# Mutating a minibinder against holo-[acyl-carrier-protein] synthase

The target is holo-[acyl-carrier-protein] synthase from Hyphomicrobiales.

Target sequence: MILGLGSDLVNVKRIRRSVDGLGERWVNKVLVRGEIERASAWNDAMYIAKLFAAKEACSKALGTGMMNGVHWHDFEIVLPNKAIFSNNALHRLNEISGEARQGYVFLDVFCRNGLAGAIVVISNSRVLR

Starting binder, the first baseline: DDDDDDDDELLEFFLAFLFRSFARFVRGLDDPDDPRAQARLNAFNELLQRRVRRFLRRIRRRR

All structures and outcomes here come from computation, not from experiments.

## Design 1: D33L/N45H/V52W

The binder's loop residue Asp33 hydrogen-bonds to target Asn11 and forms a salt bridge with Lys13. In helix 2, Asn45 hydrogen-bonds to target Ser7, and Val52 rests on target Ile2.

The mutations are predicted to weaken binding greatly, leaving no reliable pose. Leucine cannot replace aspartate's polar bonds, and tryptophan may be too bulky, but their effects cannot be separated.

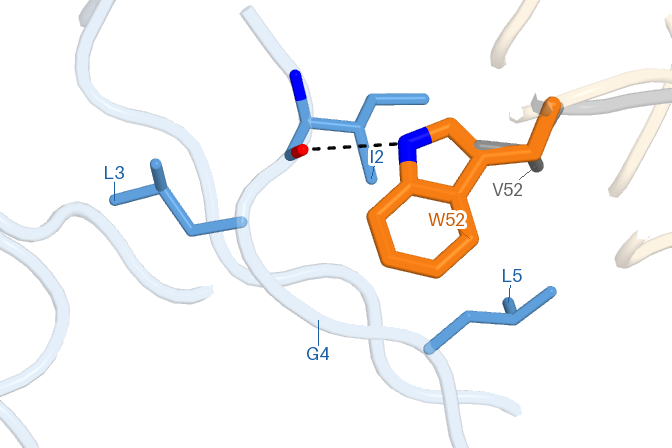
V52W near target Ile2, Leu3, Gly4 and Leu5, with the old side chain gray, the new one orange and the target's residues blue. Each close-up shows one of several predicted models, with close polar atoms joined by dashes; the text counts only contacts that most of the models share.

## Design 2: A23N/R27A/L48H

Binder Ala23 and Arg27, in helix 1, touch target Phe110 and Arg112 respectively, while Leu48 in helix 2 lies against target Leu5.

This design scores below the baseline. Its placement is uncertain, but polar side chains at 23 and 48 plausibly suit those greasy partners poorly.

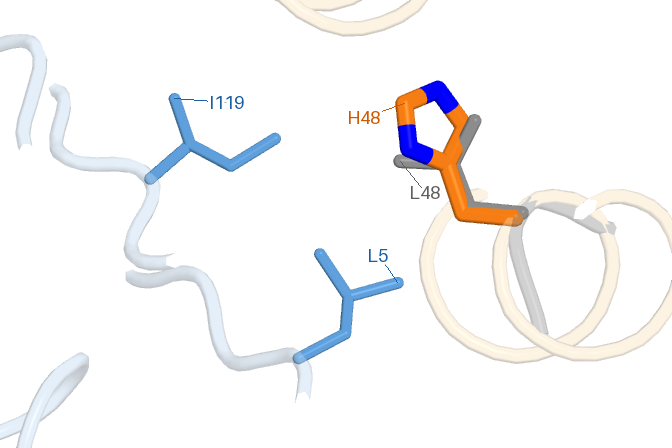
L48H, overlaid on the baseline pose, beside target Leu5 and Ile119.

## Design 3: L15G/P32G

Leu15 in helix 1 contacts target Phe106, Val121 and Leu128. The loop's Pro32 sits against target Asn113, Gly114 and Leu115, and its backbone hydrogen-bonds to Asn11.

The result is expected to be a much weaker binder, and no convincing complex emerges. The glycines probably cost both packing surface and rigidity.

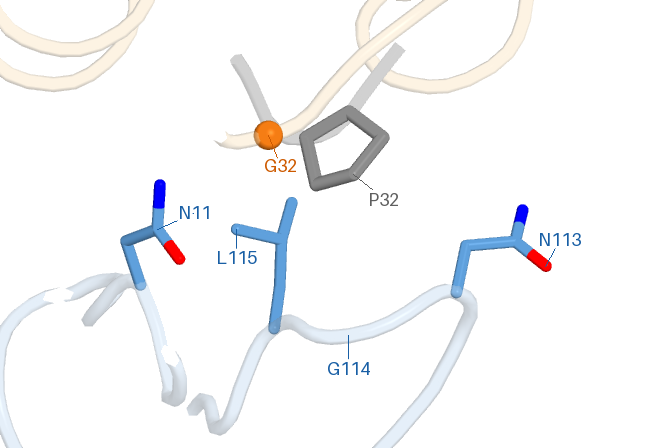
P32G with target Asn11, Asn113, Gly114 and Leu115.

## Design 4: F22L/R27Y/L41M

Phe22 in helix 1 covers target Ser7, Phe110, Gly117, Ala118 and Ile119. Arg27 touches target Arg112, and Leu41 in helix 2 lies along the target strand from Ser7 to Leu9.

Predicted binding is far worse, with no dependable pose to inspect. Leucine may underfill the space of the Phe22 ring, though the other mutations could contribute.

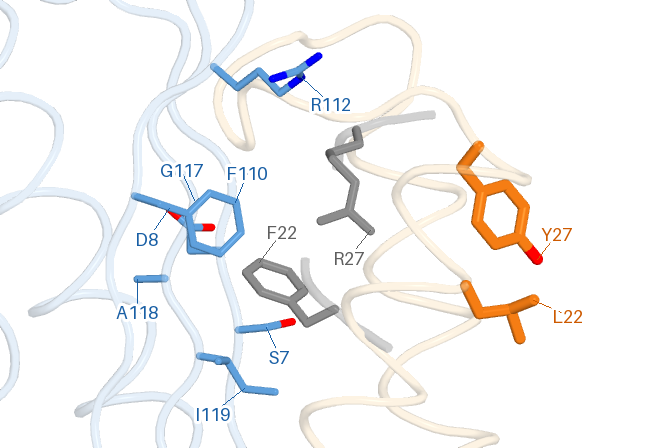
F22L and R27Y, overlaid on the baseline pose, among target Ser7, Phe110, Arg112 and Ile119.

## Design 5: F22L/L48D/Q49M

Phe22 is replaced again, along with Leu48 and Gln49. Those two both touch target Leu5, and Gln49 also hydrogen-bonds to its backbone.

The design scores far below the baseline and cannot be placed with confidence. Besides losing the ring, it puts a charge beside a leucine and gives up a hydrogen-bonding amide, all plausible costs.

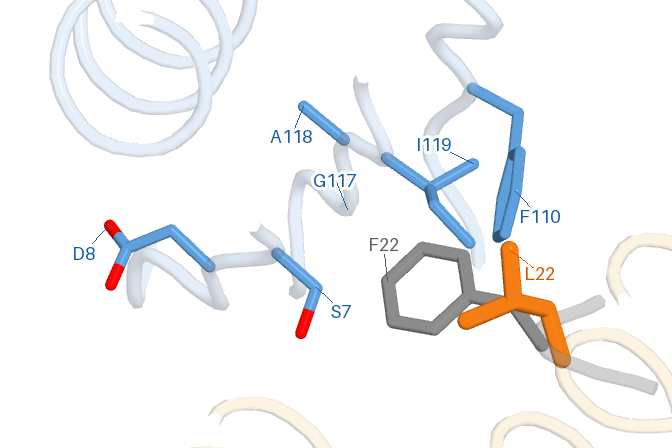
F22L, overlaid on the baseline pose, near target Ser7, Phe110, Ala118 and Ile119.

## Design 6: D8A/Q38Y

Binder Asp8 in helix 1 hydrogen-bonds to target Ser125 and touches Val127. Gln38 in helix 2 only grazes target Asp8, Leu9 and Lys60.

This pair is predicted to strengthen binding greatly and becomes the baseline. Tyr38 hydrogen-bonds to target Asp8 and Lys60, Ala8 just brushes target Arg126 and Leu128, and binder Leu11 picks up target Ser125. Tyrosine's reach is a likely explanation, although alanine may also help by stabilizing the acidic start of helix 1.

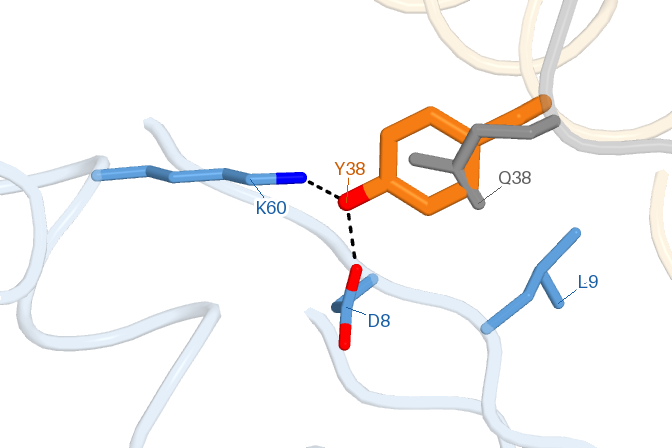
Q38Y with target Asp8, Leu9 and Lys60.

## Design 7: E12G/F22S/F55W

Binder Glu12 touches target Val127, Phe22 fills its largely hydrophobic patch, and Phe55 in helix 2 skims target Ile2.

A much weaker binder is expected, and the model finds no trustworthy pose. Serine offers little of the ring's surface, and glycine may loosen helix 1.

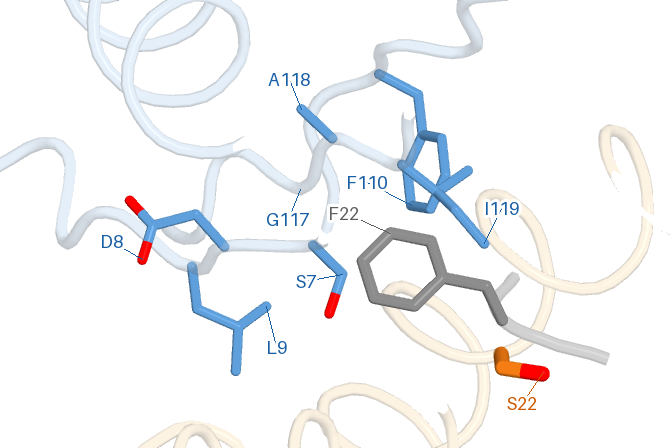
F22S, overlaid on the baseline pose, near target Ser7, Leu9, Phe110 and Ile119.

## Design 8: F19Y/V26I/V52I

In helix 1, Phe19 lies on target Phe106, Leu107, Asp108 and Ile119, and Val26 on target Leu9 and Phe110. Val52 touches target Ile2.

The design scores far above the baseline and replaces it. The pose shifts: Tyr19 hydrogen-bonds to target Asp108 while keeping Ile119, Ile26 meets target Arg112 and Asn113, and Ile52 moves onto target Leu5 and Gly6. Helix 1 leaves target Val127, but its Phe14 gains target Leu5 and its Asp5 pairs with target Arg129. A hydroxyl for the carboxylate and slightly larger aliphatic groups probably improve the fit, though no single mutation can take the credit.

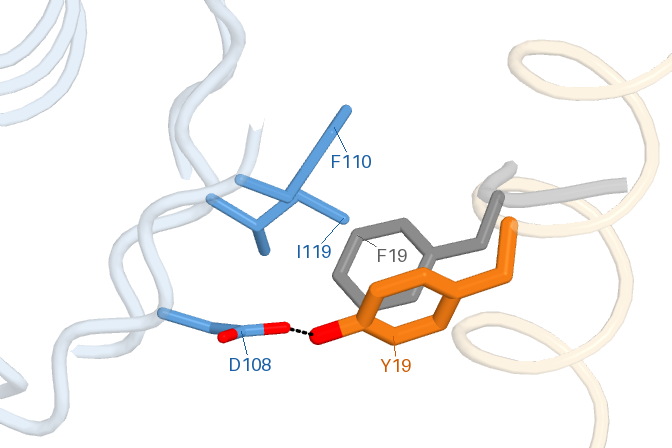
F19Y with target Asp108, Phe110 and Ile119, the old binder overlaid on the new pose.

## Design 9: D3K/D30G/L41I

Neither Asp3 in helix 1 nor Asp30 in the loop has a lasting target contact. Leu41 now lies on target Leu9, Val10 and Asn11.

This design is predicted to bind better, so all three mutations carry forward. The Gly30 backbone hydrogen-bonds to target Asn113, which Pro32 now touches too. Ile41 keeps target Leu9 and Asn11, and Phe22 and Asn45 gain packing against target Asp8. Lys3 stays unengaged, and the salt bridge to target Arg129 disappears. Glycine may let the loop bend toward the target.

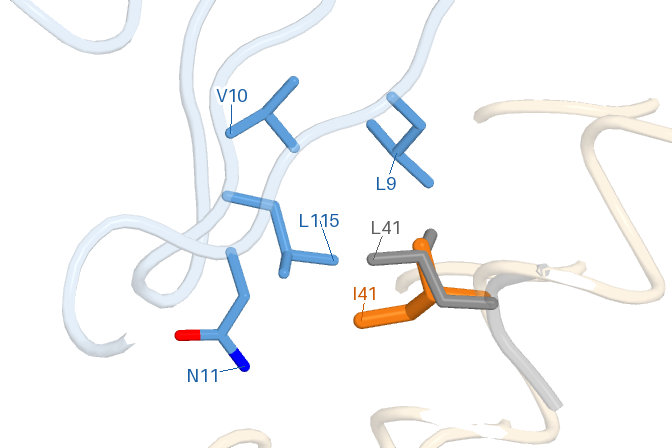
L41I with target Leu9, Val10, Asn11 and Leu115.

## Design 10: F22Y/I41F

Binder Phe22 now contacts target Ser7, Asp8, Leu9, Phe110 and Ile119, while Ile41 touches target Leu9 and Asn11.

The pair is predicted to weaken binding sharply. Tyr22 does hydrogen-bond to target Ser7 and the Asp8 backbone, and Phe41 additionally reaches target Leu115. However, Gly30 and Pro32 both lose target Asn113, and Tyr38 trades target Asn11 for Arg14. The added bulk may push the loop away, a cost the new bonds apparently do not repay.

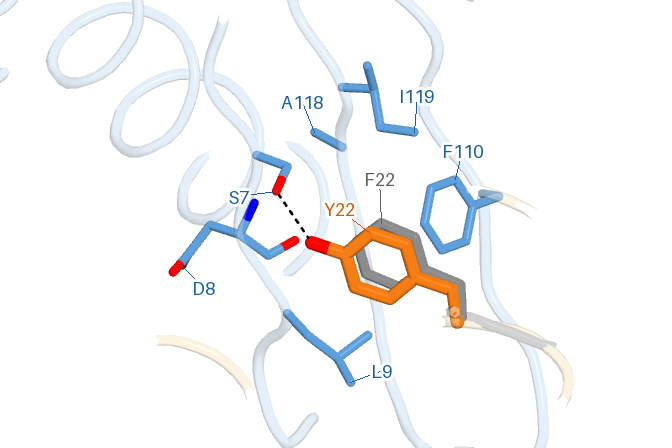
F22Y among target Ser7, Asp8, Leu9, Phe110 and Ile119.

## Design 11: R53D/R57A/I59L

Arg53, Arg57 and Ile59 lie toward the end of helix 2, none in regular contact with the target.

Predicted binding is essentially unchanged, and the baseline stays. Leu59 reaches target Ile2, but binder Arg60 loses its hydrogen bond to the target's Leu3 backbone, and Phe22 loses target Asp8. Positions 53 and 57 remain unengaged, which probably explains why their charge changes are tolerated.

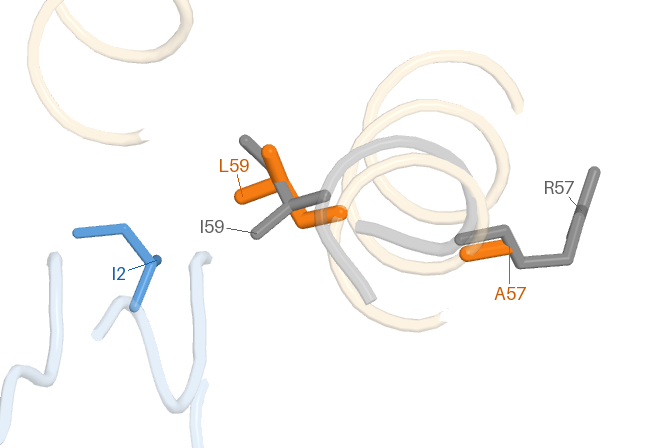
I59L and R57A, shown with target Ile2.

## Design 12: E12D/I26L/G30S

Binder Glu12 no longer engages the target. Ile26 touches target Leu9, Arg112 and Leu115, and Gly30 makes its backbone bond to target Asn113.

This one scores below the baseline. Leu26 misses target Leu9, Asp12 and Ser30 have no stable partners, and Pro32 loses target Asn113. Serine may disfavor the loop shape that glycine allows, while leucine's different branching may fit less well.

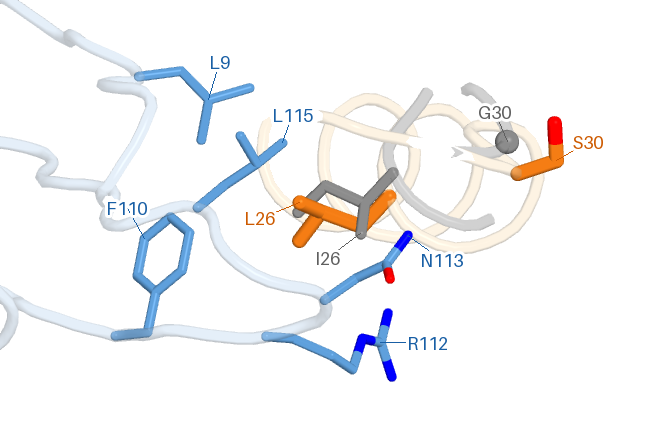
I26L and G30S near target Leu9, Arg112, Asn113 and Leu115.

## Design 13: E9Y/I41A/F44Y

Binder Glu9 has no consistent contact. Ile41 and Phe44 in helix 2 both press on target Leu9, and Ile41 also touches target Asn11.

The design is predicted to bind worse. Tyr9 finds no partner and Tyr44 keeps target Leu9, but Ala41 falls out of contact. Ile26 also loses target Leu9, and Phe22 loses target Ser7 and Asp8. Despite a few gains elsewhere, thinner packing along this strand is the likely cause.

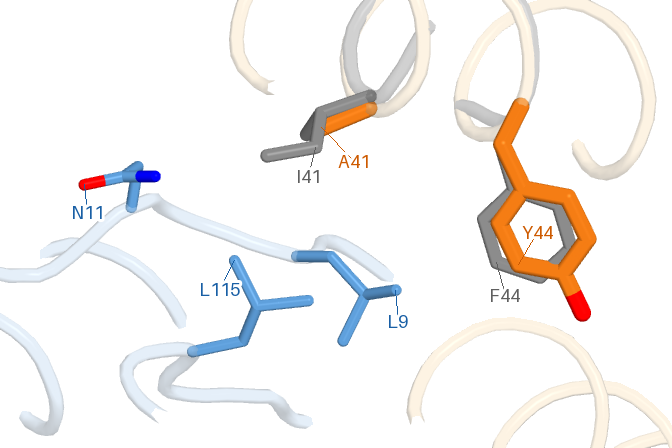
I41A and F44Y with target Leu9, Asn11 and Leu115.

## Design 14: A8K/L11I/L18G

Along helix 1, Ala8 touches target Arg129, Leu11 contacts target Ile2 and Leu128, and Leu18 lightly brushes target Leu5 and Ile119.

Together these are predicted to weaken binding greatly. Lys8 disengages, Ile11 keeps target Ile2 and gains Phe106, Val121 and Ser123, and binder Asp7 bonds to target Met1 and Ser125. Meanwhile Tyr19 loses target Asp108 and Ile119. A mid-helix glycine or the repacked Ile11 may draw helix 1 off that site.

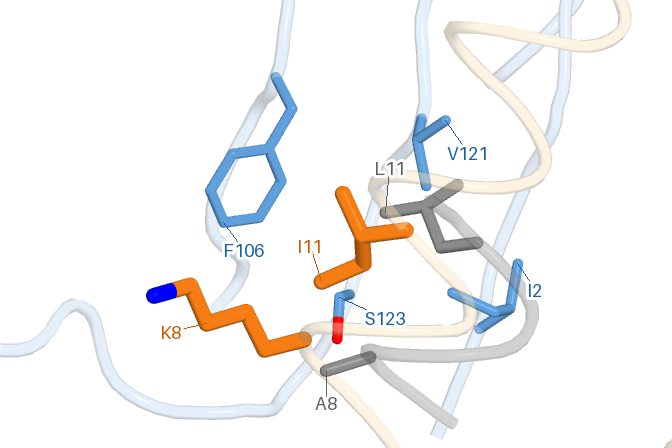
L11I and A8K with target Ile2, Phe106, Val121 and Ser123, the old binder overlaid on the new pose.

## Design 15: D5N/G30F/Y38F

Binder Asp5 is unengaged, and Gly30 bonds to target Asn113. In the current pose, Tyr38 lies against target Asn11 and Arg17 and hydrogen-bonds to the arginine.

The design scores far below the baseline. The binder shifts, none of the new residues holds a contact, and Leu29 leaves target Leu115. Losing the tyrosine hydroxyl and the loop's glycine could each be responsible.

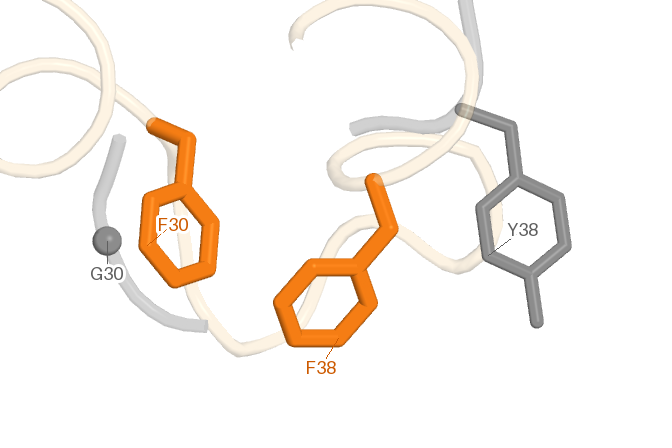
Y38F and G30F, the old binder overlaid on the new pose, with no target residue near enough to draw.

## Design 16: P32Y/N45A/I52M

Pro32 touches target Asn113 and bonds through its backbone to Asn11. Asn45 now lies on target Asp8 and Leu9, hydrogen-bonding to Asp8 and the Leu9 backbone. Ile52 covers target Leu5 and Gly6.

This is expected to be a far weaker binder, and its pose is unresolved. Alanine cannot make the amide's bonds, and the other mutations may loosen the loop and the packing.

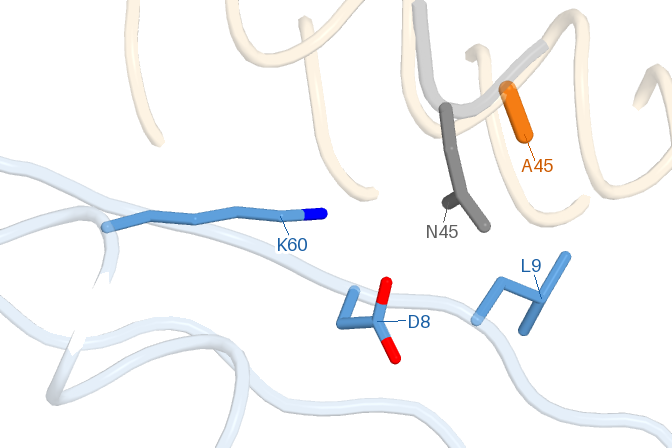
N45A, overlaid on the baseline pose, near target Asp8, Leu9 and Lys60.

## Design 17: E9H/L15W/N45R

Binder Glu9 is unengaged, Leu15 now only grazes target Ile119 and Val121, and Asn45 bonds to the target strand at Asp8 and Leu9.

The design is predicted to bind much worse. His9 touches nothing steadily. Trp15 spreads over target Asp108, Ile119, Val121 and Leu128, apparently displacing Tyr19, which loses Asp108 and Ile119. Arg45 forms a salt bridge with target Asp8, but lacks the backbone bond and sits near the like-charged target Lys60, which may add to the cost.

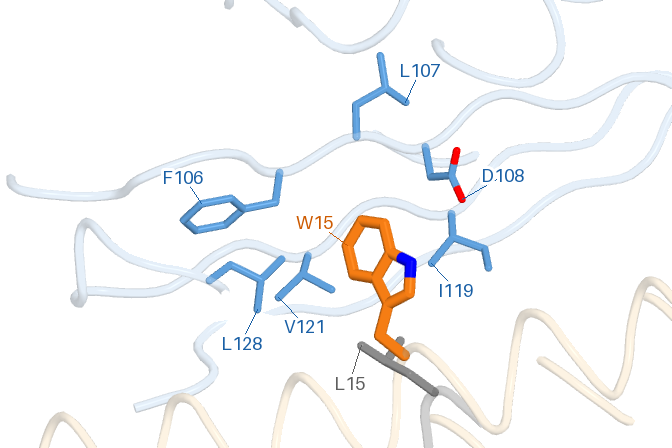
L15W among target Phe106, Asp108, Ile119, Val121 and Leu128.

## The best design and what the target wants

Design 9 is the best overall, with a confidently modelled interface and much stronger predicted binding than the start. It carries D3K/D8A/F19Y/V26I/D30G/Q38Y/L41I/V52I.

Final sequence: DDKDDDDAELLEFFLAFLYRSFARFIRGLGDPDDPRAYARINAFNELLQRRIRRFLRRIRRRR

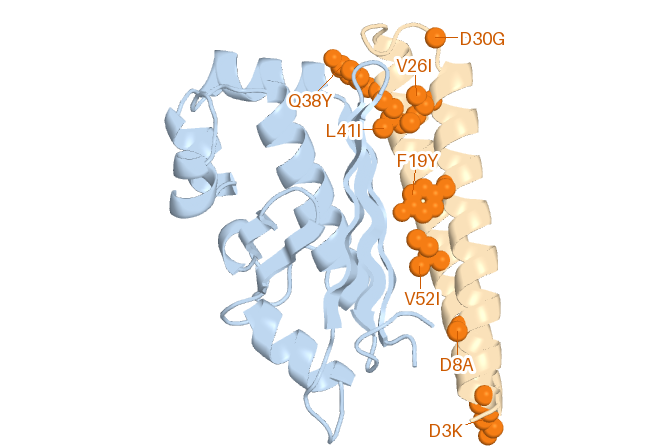
The final complex, with the target pale blue, the binder pale orange and the side chains that differ from the start as orange spheres.

Every design combines mutations, so preferences at single positions are inferences. The predictions favor hydrophobic cover of the target's strands: binder Phe22 between target Leu9, Phe110 and Ile119, Ile26 and Ile41 around target Leu9, and Ile52 over target Leu5, supported by Phe14 and Phe55.

They also favor well-placed polar groups: binder Tyr19 for target Asp108, Tyr38 for target Arg17, and Asn45 for target Asp8 and the Leu9 backbone. In the loop, Gly30 and Pro32 present the backbone to target Asn113 and Asn11, while Asp33 pairs with target Lys13. Binder positions 53 and 57 appear tolerant.

The predictions argue against replacing Phe22 or Asn45, putting glycine in helix 1, using alanine or a ring at 41, and adding bulk at 15 or 30. New contacts are a poor trade when they come with Tyr19 leaving target Asp108 or the loop leaving target Asn113.